An arginine projects from a helix of the target, offering a binder both a positive charge to pair with and a long aliphatic stem to lie against. The target is a betaproteobacterial bifunctional (p)ppGpp synthetase/guanosine-3',5'-bis(diphosphate) 3'-pyrophosphohydrolase, possibly a single domain of it, and the binder is a 120-residue nanobody. All structures and binding changes come from computational prediction of each variant's interface, and none is measured.

Target sequence: MRERQSERLITADWGRPRDEVFPVDVVVESMDRQGLLRDISEVFSREKINVTAVNTLSKNLQARMAFTLEVHGLDELKRTLALVRDVPGVLSASRR

Starting nanobody: DVQLVESGGGLVQPGGSLRLSCAASGDVSRITNIGWYRQAPGKQRELVATIYSGGAILYADSVKGRFTISRDNAKNTVYLQMNSLRPEDTAVYYCNAMALSGGGEVVDYWGQGTLVTVSS

Numbering is sequential along each chain and follows no antibody scheme. The arginine, target R38, initially forms a salt bridge with binder D108 and lies against binder Y37 and M98. In CDR3, M98, L100 and V106 together cover target S41, E42, S45, R46 and K48, while T32 of CDR1 hydrogen-bonds to target S45. CDR2 spans target L37, S41 and the stretch from N50 to A53, and the framework also meets target Q34 and L37. Each trial mutates the incumbent, the best binder so far, and is compared with it.

For the V107P variant in trial 1, the interface is predicted to bind far better. V107, in CDR3, has no stable contact with the target, and the proline only grazes target R38. The main changes are nearby: the backbones of binder G104 and V106 gain hydrogen bonds to target R46 and R38, respectively, while framework L47 loses its packing against target L37. Proline restricts backbone rotation and plausibly holds the loop in a shape suited to the helix. V107P is carried forward.

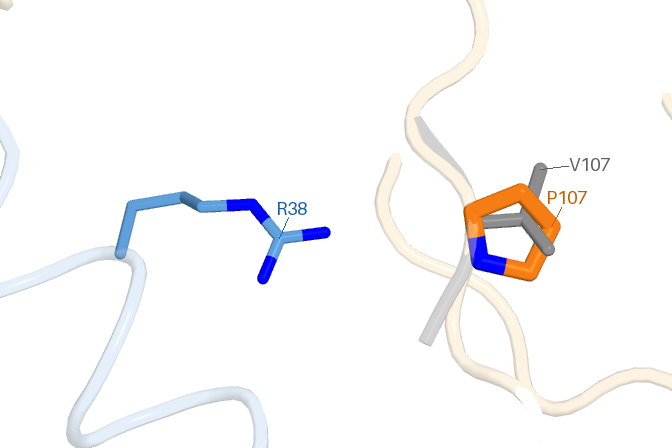
V107P beside target R38, with the old side chain in gray, the new one in orange and the target's residues in blue. Here and below, any dashes link polar atoms that lie close in one sampled model; the text counts only contacts that most of the models share.

Here is the call for L100M, trial 2: predicted binding is sharply down. The CDR3 leucine rests against target K48, whereas the methionine variant cannot be placed with confidence. Both side chains are hydrophobic, so the compact, branched shape of leucine may be what suits the lysine's stem.

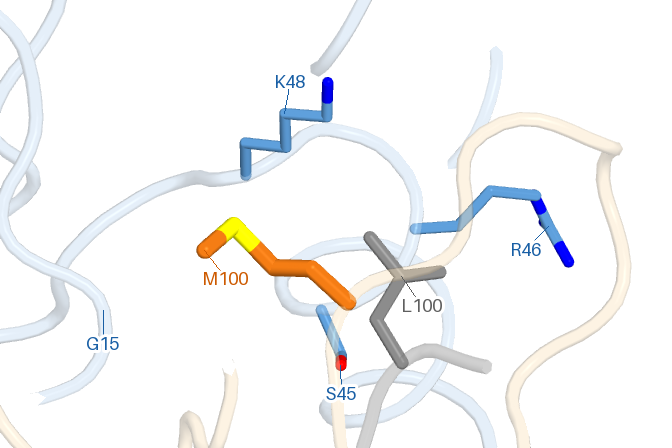
L100M with target G15, S45, R46 and K48.

In trial 3 the binder is changed by I31P, and what follows for modelled binding is severe impairment. I31, in CDR1, makes no lasting target contact, and the variant has no reliable docking, so contacts do not explain the loss. Proline may distort the backbone next to binder T32, the partner of target S45.

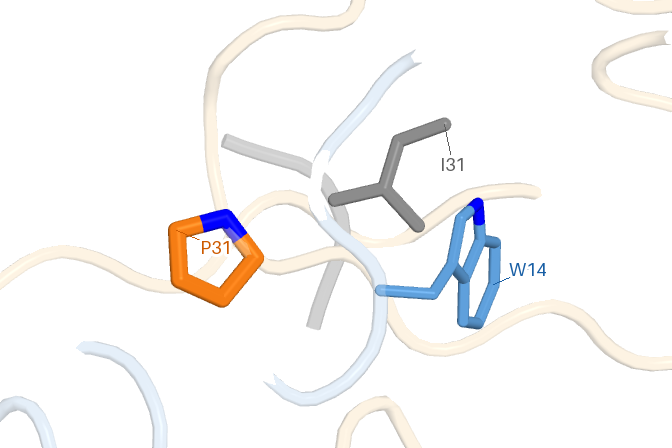
I31P near target W14, with the variant laid onto the incumbent's pose.

Trial 4, L58V+L100R, pushes predicted binding steeply downward. In the incumbent, L58 of CDR2 lies against target L37 and V54, and L100 against target K48; no dependable complex emerges for the variant. Valine shortens the reach toward a hydrophobic patch, and arginine brings a positive charge toward a lysine. Either could be responsible.

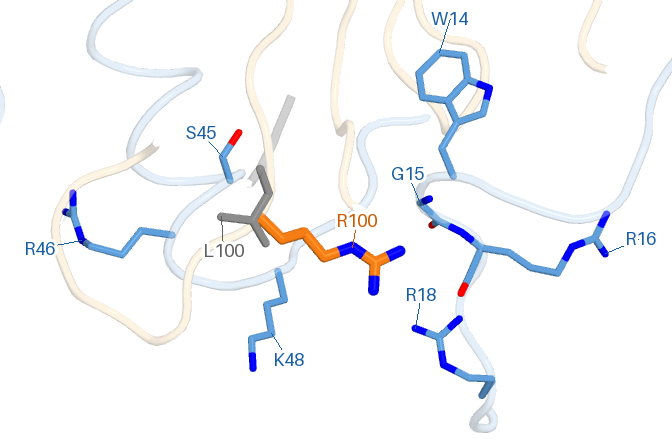
L100R with nearby target residues, including S45, R46 and K48.

For the L100F variant in trial 5, the interface is expected to bind far worse. The leucine's contact with target K48 gives way to an uncertain placement of the whole binder. Since a rigid aromatic ring and a flexible methionine both fare poorly, hydrophobicity alone appears insufficient at this position.

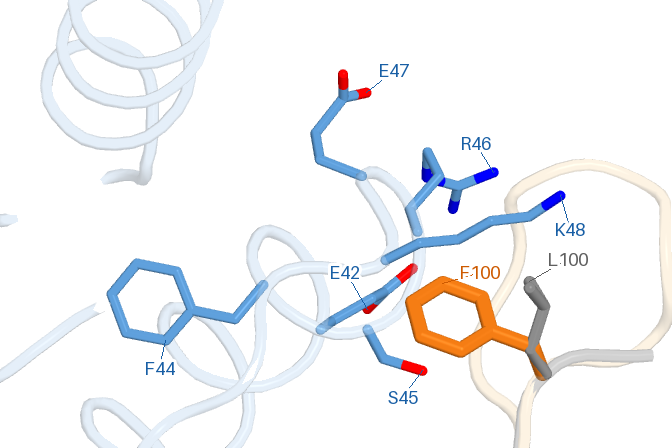
L100F overlaid on the incumbent's pose, with target E42 and F44 through K48.

The call for G104E, trial 6, is that computed binding is down by a wide margin. The backbone of this CDR3 glycine hydrogen-bonds to target R46. Glutamate could in principle pair with that arginine, but the variant yields no convincing bound arrangement. The loop may need a backbone conformation that glycine adopts most easily.

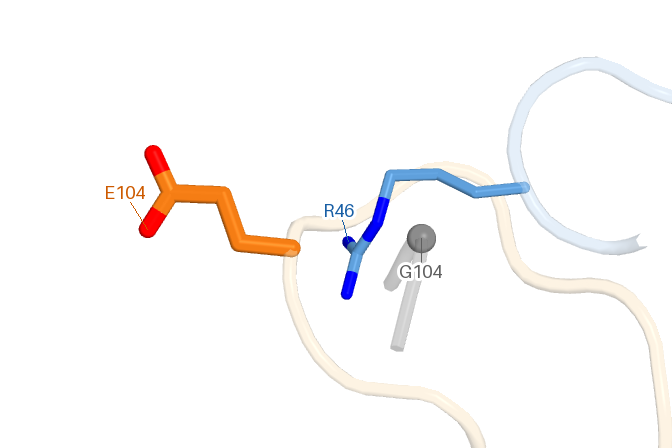
G104E and target R46, shown in the incumbent's pose.

Trial 7 changes the binder by L58S+D108R, and a large predicted impairment follows. Binder L58 covers target L37 and V54, and D108 pairs with target R38; after mutation, the binding geometry is unresolved. Serine offers little hydrophobic surface, and arginine would turn the salt bridge into a meeting of like charges, but their effects cannot be separated.

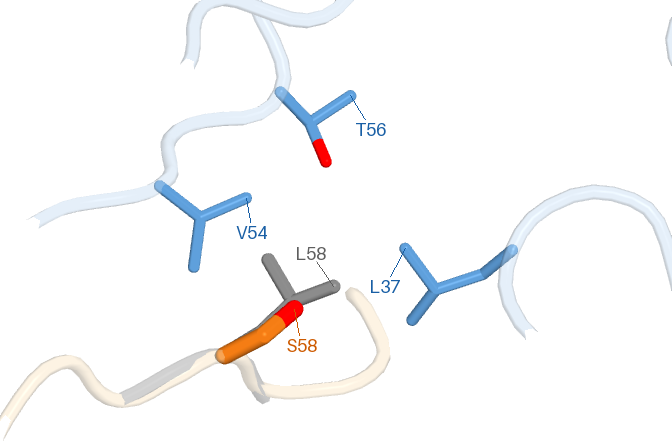
L58S superposed on the incumbent's pose, with target L37, V54 and T56.

V28F, in trial 8, drives modelled binding far downward. This CDR1 valine has no persistent partner on the target, and the variant finds no well-defined position there. The contacts offer no explanation, although a bulky ring might disturb the loop's own packing.

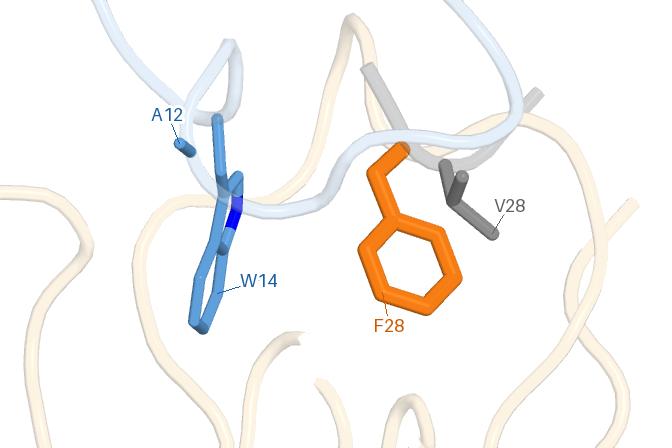
V28F with target A12 and W14.

For the S29T+Y52N variant in trial 9, the interface is predicted to bind much more weakly. S29 of CDR1 has no steady role at the interface, but Y52 of CDR2 hydrogen-bonds to target S41 and lies against both S41 and V51. The variant's contacts cannot be assigned reliably. Asparagine lacks the tyrosine's reach and broad ring, making it the likelier cause, though it is not tested alone.

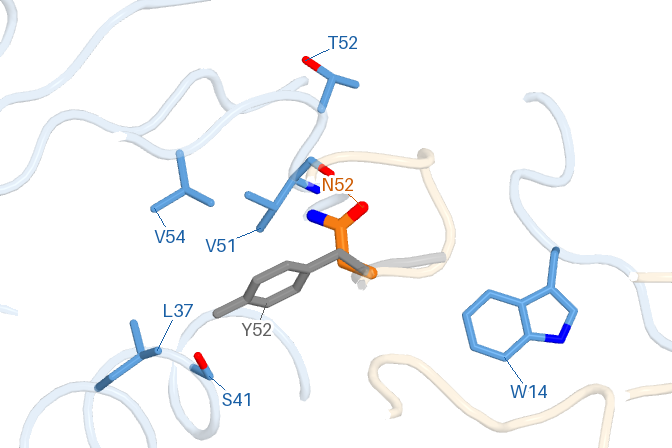
Y52N in the incumbent's pose, with target residues including L37, S41, V51 and V54.

Here is the call for I31L+G55N, trial 10: expected binding is down substantially. Binder I31 has no regular target contact, and G55 of CDR2 only brushes target V51 and T52. No trustworthy pose results for the pair. A side chain at position 55 could strain the CDR2 turn, or leucine could repack CDR1; the sparse contacts do not decide the matter.

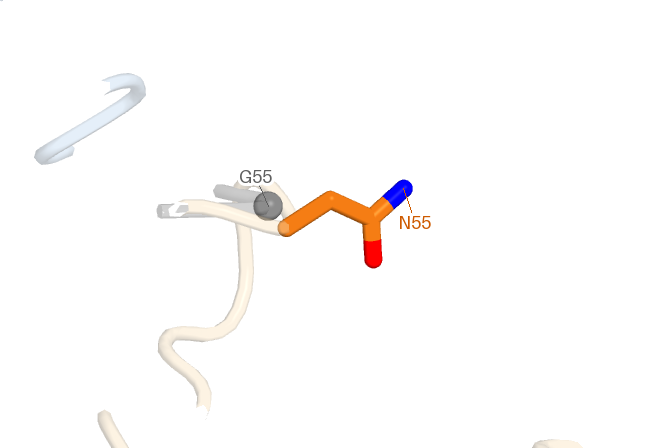
G55N laid onto the incumbent's pose, with no target residue close enough to be drawn.

The binder is changed by S53A+I57T in trial 11, and the predicted consequence is a major impairment. These CDR2 residues touch the target lightly, S53 at N50 and I57 at V54, and the variant does not dock convincingly. Such slight contacts hardly account for the result, which may instead reflect how the residues support their loop.

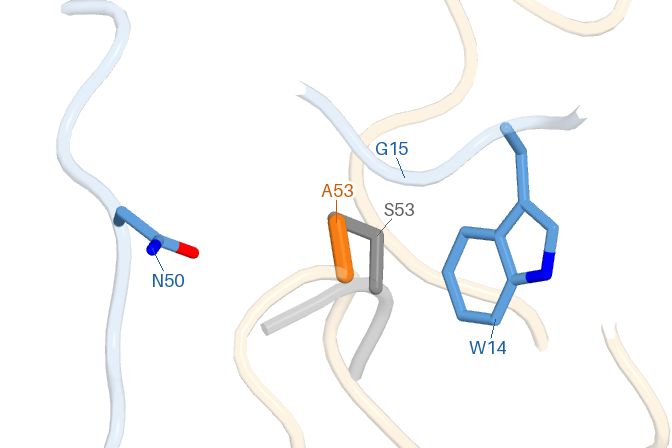
S53A with target W14, G15 and N50.

In trial 12, S53G pushes computed binding strongly downward. The serine's faint contact with target N50 is exchanged for an equally faint one between glycine and target W14. Both replacements tried at position 53 remove the hydroxyl, which may help organize CDR2, although only glycine is tested in isolation.

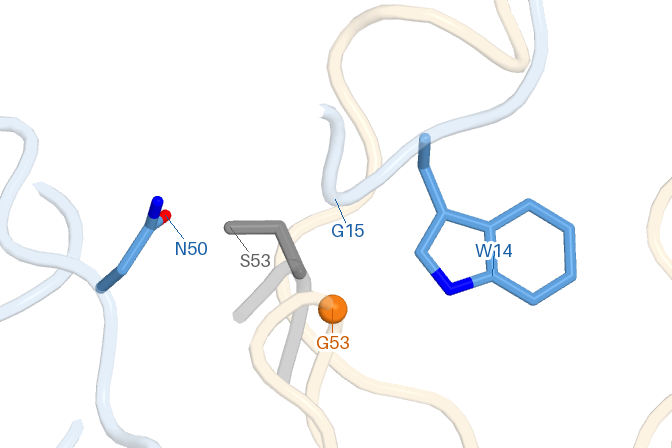
S53G with target W14, G15 and N50.

For the G54S variant in trial 13, the modelled interface binds far worse. The backbone of G54, in CDR2, hydrogen-bonds to target N50, while the serine variant lacks a credible bound position. Serine has the same backbone bonding groups, so the likely difficulty is crowding or a turn geometry that favors glycine.

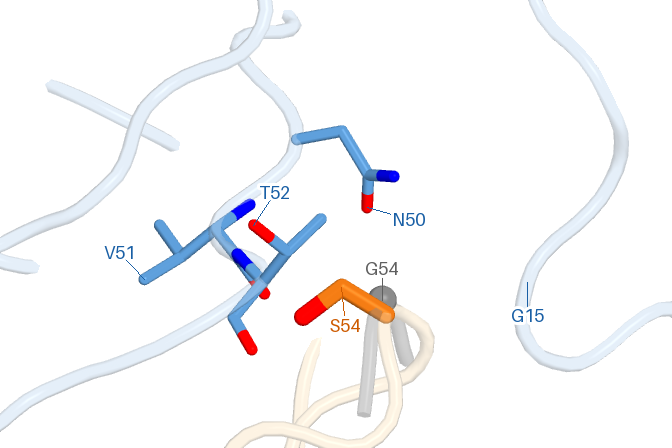
G54S overlaid on the incumbent's pose, with target G15, N50, V51 and T52.

The call for G55S+L58P, trial 14, is that predicted binding is markedly down. Binder G55 skims target V51 and T52, and L58 sits against target L37 and V54; with both replaced, the complex is uncertain. Proline removes a backbone NH and much of the leucine's reach, while serine may hinder the turn. The incumbent still carries V107P alone.

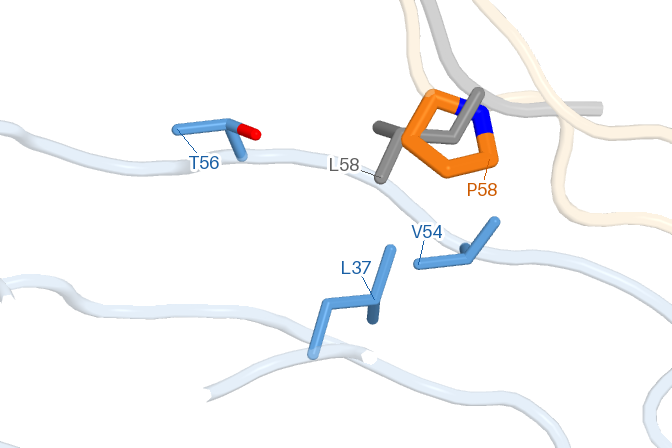
L58P in the incumbent's pose, with target L37, V54 and T56.

Trial 15 changes the binder by N33V+L58F, and what follows for predicted binding is a large enhancement. In CDR1, N33 lightly touches target S41, and valine lightly touches both S41 and S45. F58 keeps the leucine's partners, target L37 and V54, and a new hydrogen bond joins the backbones of binder A56 and target V51. The larger ring may fill the hydrophobic patch better, and valine may help seat the binder against the helix, but neither can be credited alone. Both mutations join V107P in the incumbent.

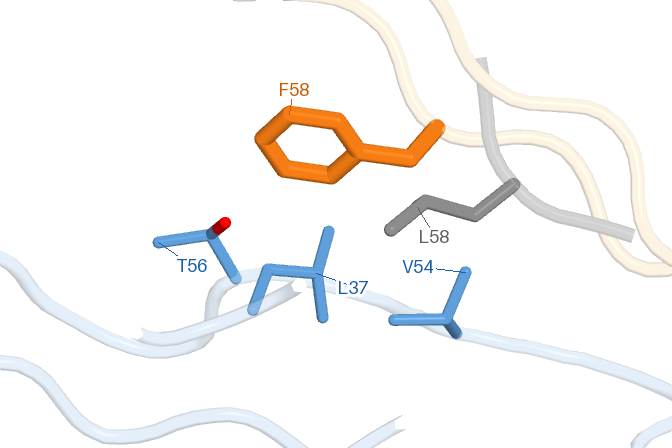
L58F with target L37, V54 and T56.

T32P+A56T, in trial 16, sends expected binding steeply downward. In the incumbent, T32 hydrogen-bonds to target S45, and A56 fits against target V51, T52 and A53 while making its backbone bond. The variant adopts a different pose: P32 meets target L57 and R64, and binder T56 hydrogen-bonds to target E29 and S92 and rests on L91. Proline removes the CDR1 hydroxyl, and threonine may be too bulky for the alanine's niche, so either could disfavor the original arrangement.

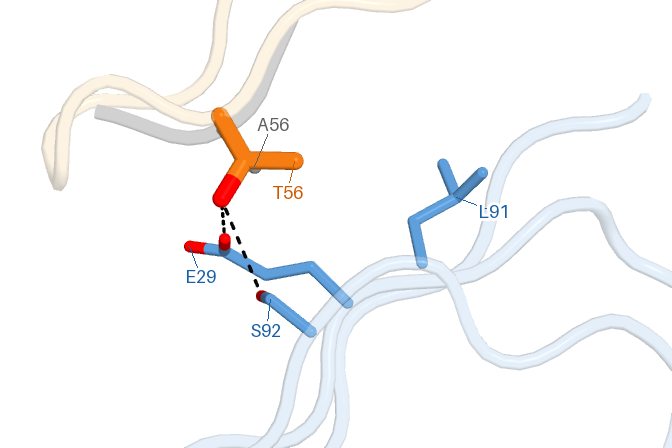
A56T with target E29, L91 and S92, the old binder laid onto the new pose.

For the Y52S+G104K variant in trial 17, the interface is computed to bind far worse. Binder Y52 now lies against target V54 as well as S41 and V51, retaining its hydrogen bond, while G104 only grazes target R46. The variant cannot be positioned reliably. Serine gives up the aromatic surface and lysine puts a positive charge near an arginine, and both may contribute.

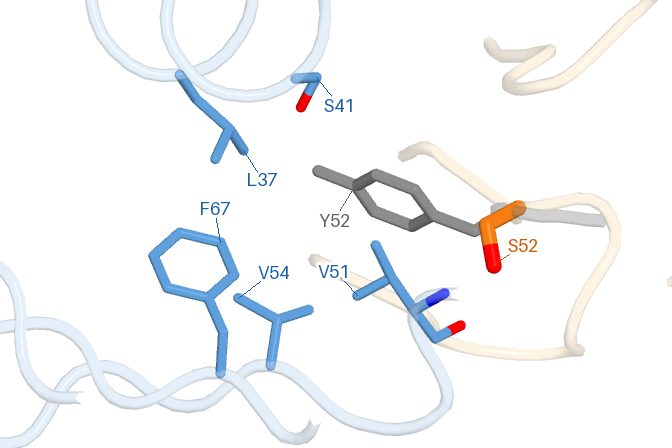
Y52S superposed on the incumbent's pose, with target L37, S41, V51, V54 and F67.

Here is the call for G54L, trial 18: modelled binding is heavily down. The incumbent retains the backbone hydrogen bond from G54 to target N50, but no clear binding mode emerges with leucine. A small polar residue and a larger hydrophobic one both fare badly here, suggesting that this turn has little tolerance for a side chain.

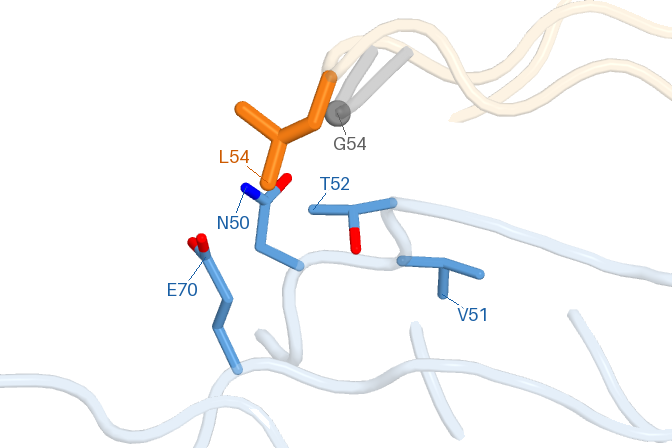
G54L laid onto the incumbent's pose, with target N50, V51, T52 and E70.

The best design overall is N33V+L58F+V107P, which has a confidently modelled interface and is predicted to bind far better than the starting nanobody.

Final sequence: DVQLVESGGGLVQPGGSLRLSCAASGDVSRITVIGWYRQAPGKQRELVATIYSGGAIFYADSVKGRFTISRDNAKNTVYLQMNSLRPEDTAVYYCNAMALSGGGEVPDYWGQGTLVTVSS

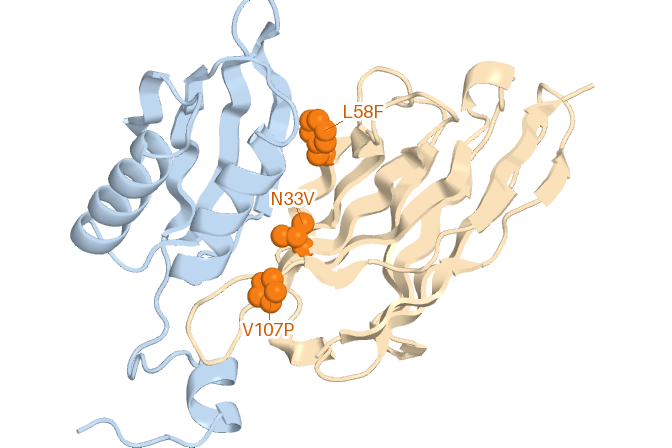
The final complex, with the target in pale blue, the binder in pale orange and the side chains that differ from the start as orange spheres.

The predictions favor a binder that covers the target helix with CDR3 and the adjoining loop and strand with CDR2. Along the helix, the favored design has an acidic D108 opposite target R38, a hydrophobic M98 across target R38, S41 and E42, and V106 against target E42, S45 and R46, its backbone bonded to R38. Proline at binder position 107 appears to support that arrangement. Against target K48, leucine at position 100 is preferred to methionine or phenylalanine. Binder T32 supplies a small polar partner for target S45, and the backbone of framework R45 bonds to target Q34.

In CDR2, the predictions favor a hydrogen-bonding aromatic, Y52, between target S41, V51 and V54, and small residues, G54 and A56, that let the backbone approach target N50 and V51. The patch formed by target L37 and V54 suits a large hydrophobic residue at binder position 58, with phenylalanine favored in combination with V33. The changes to avoid are side chains at binder G54, glutamate at G104, and the mutations V28F, I31P and S53G, which are costly despite little direct contact. On the weaker evidence of paired mutations, the predictions also disfavor shrinking binder positions 52 or 58 and placing positive charge opposite target R38, R46 or K48.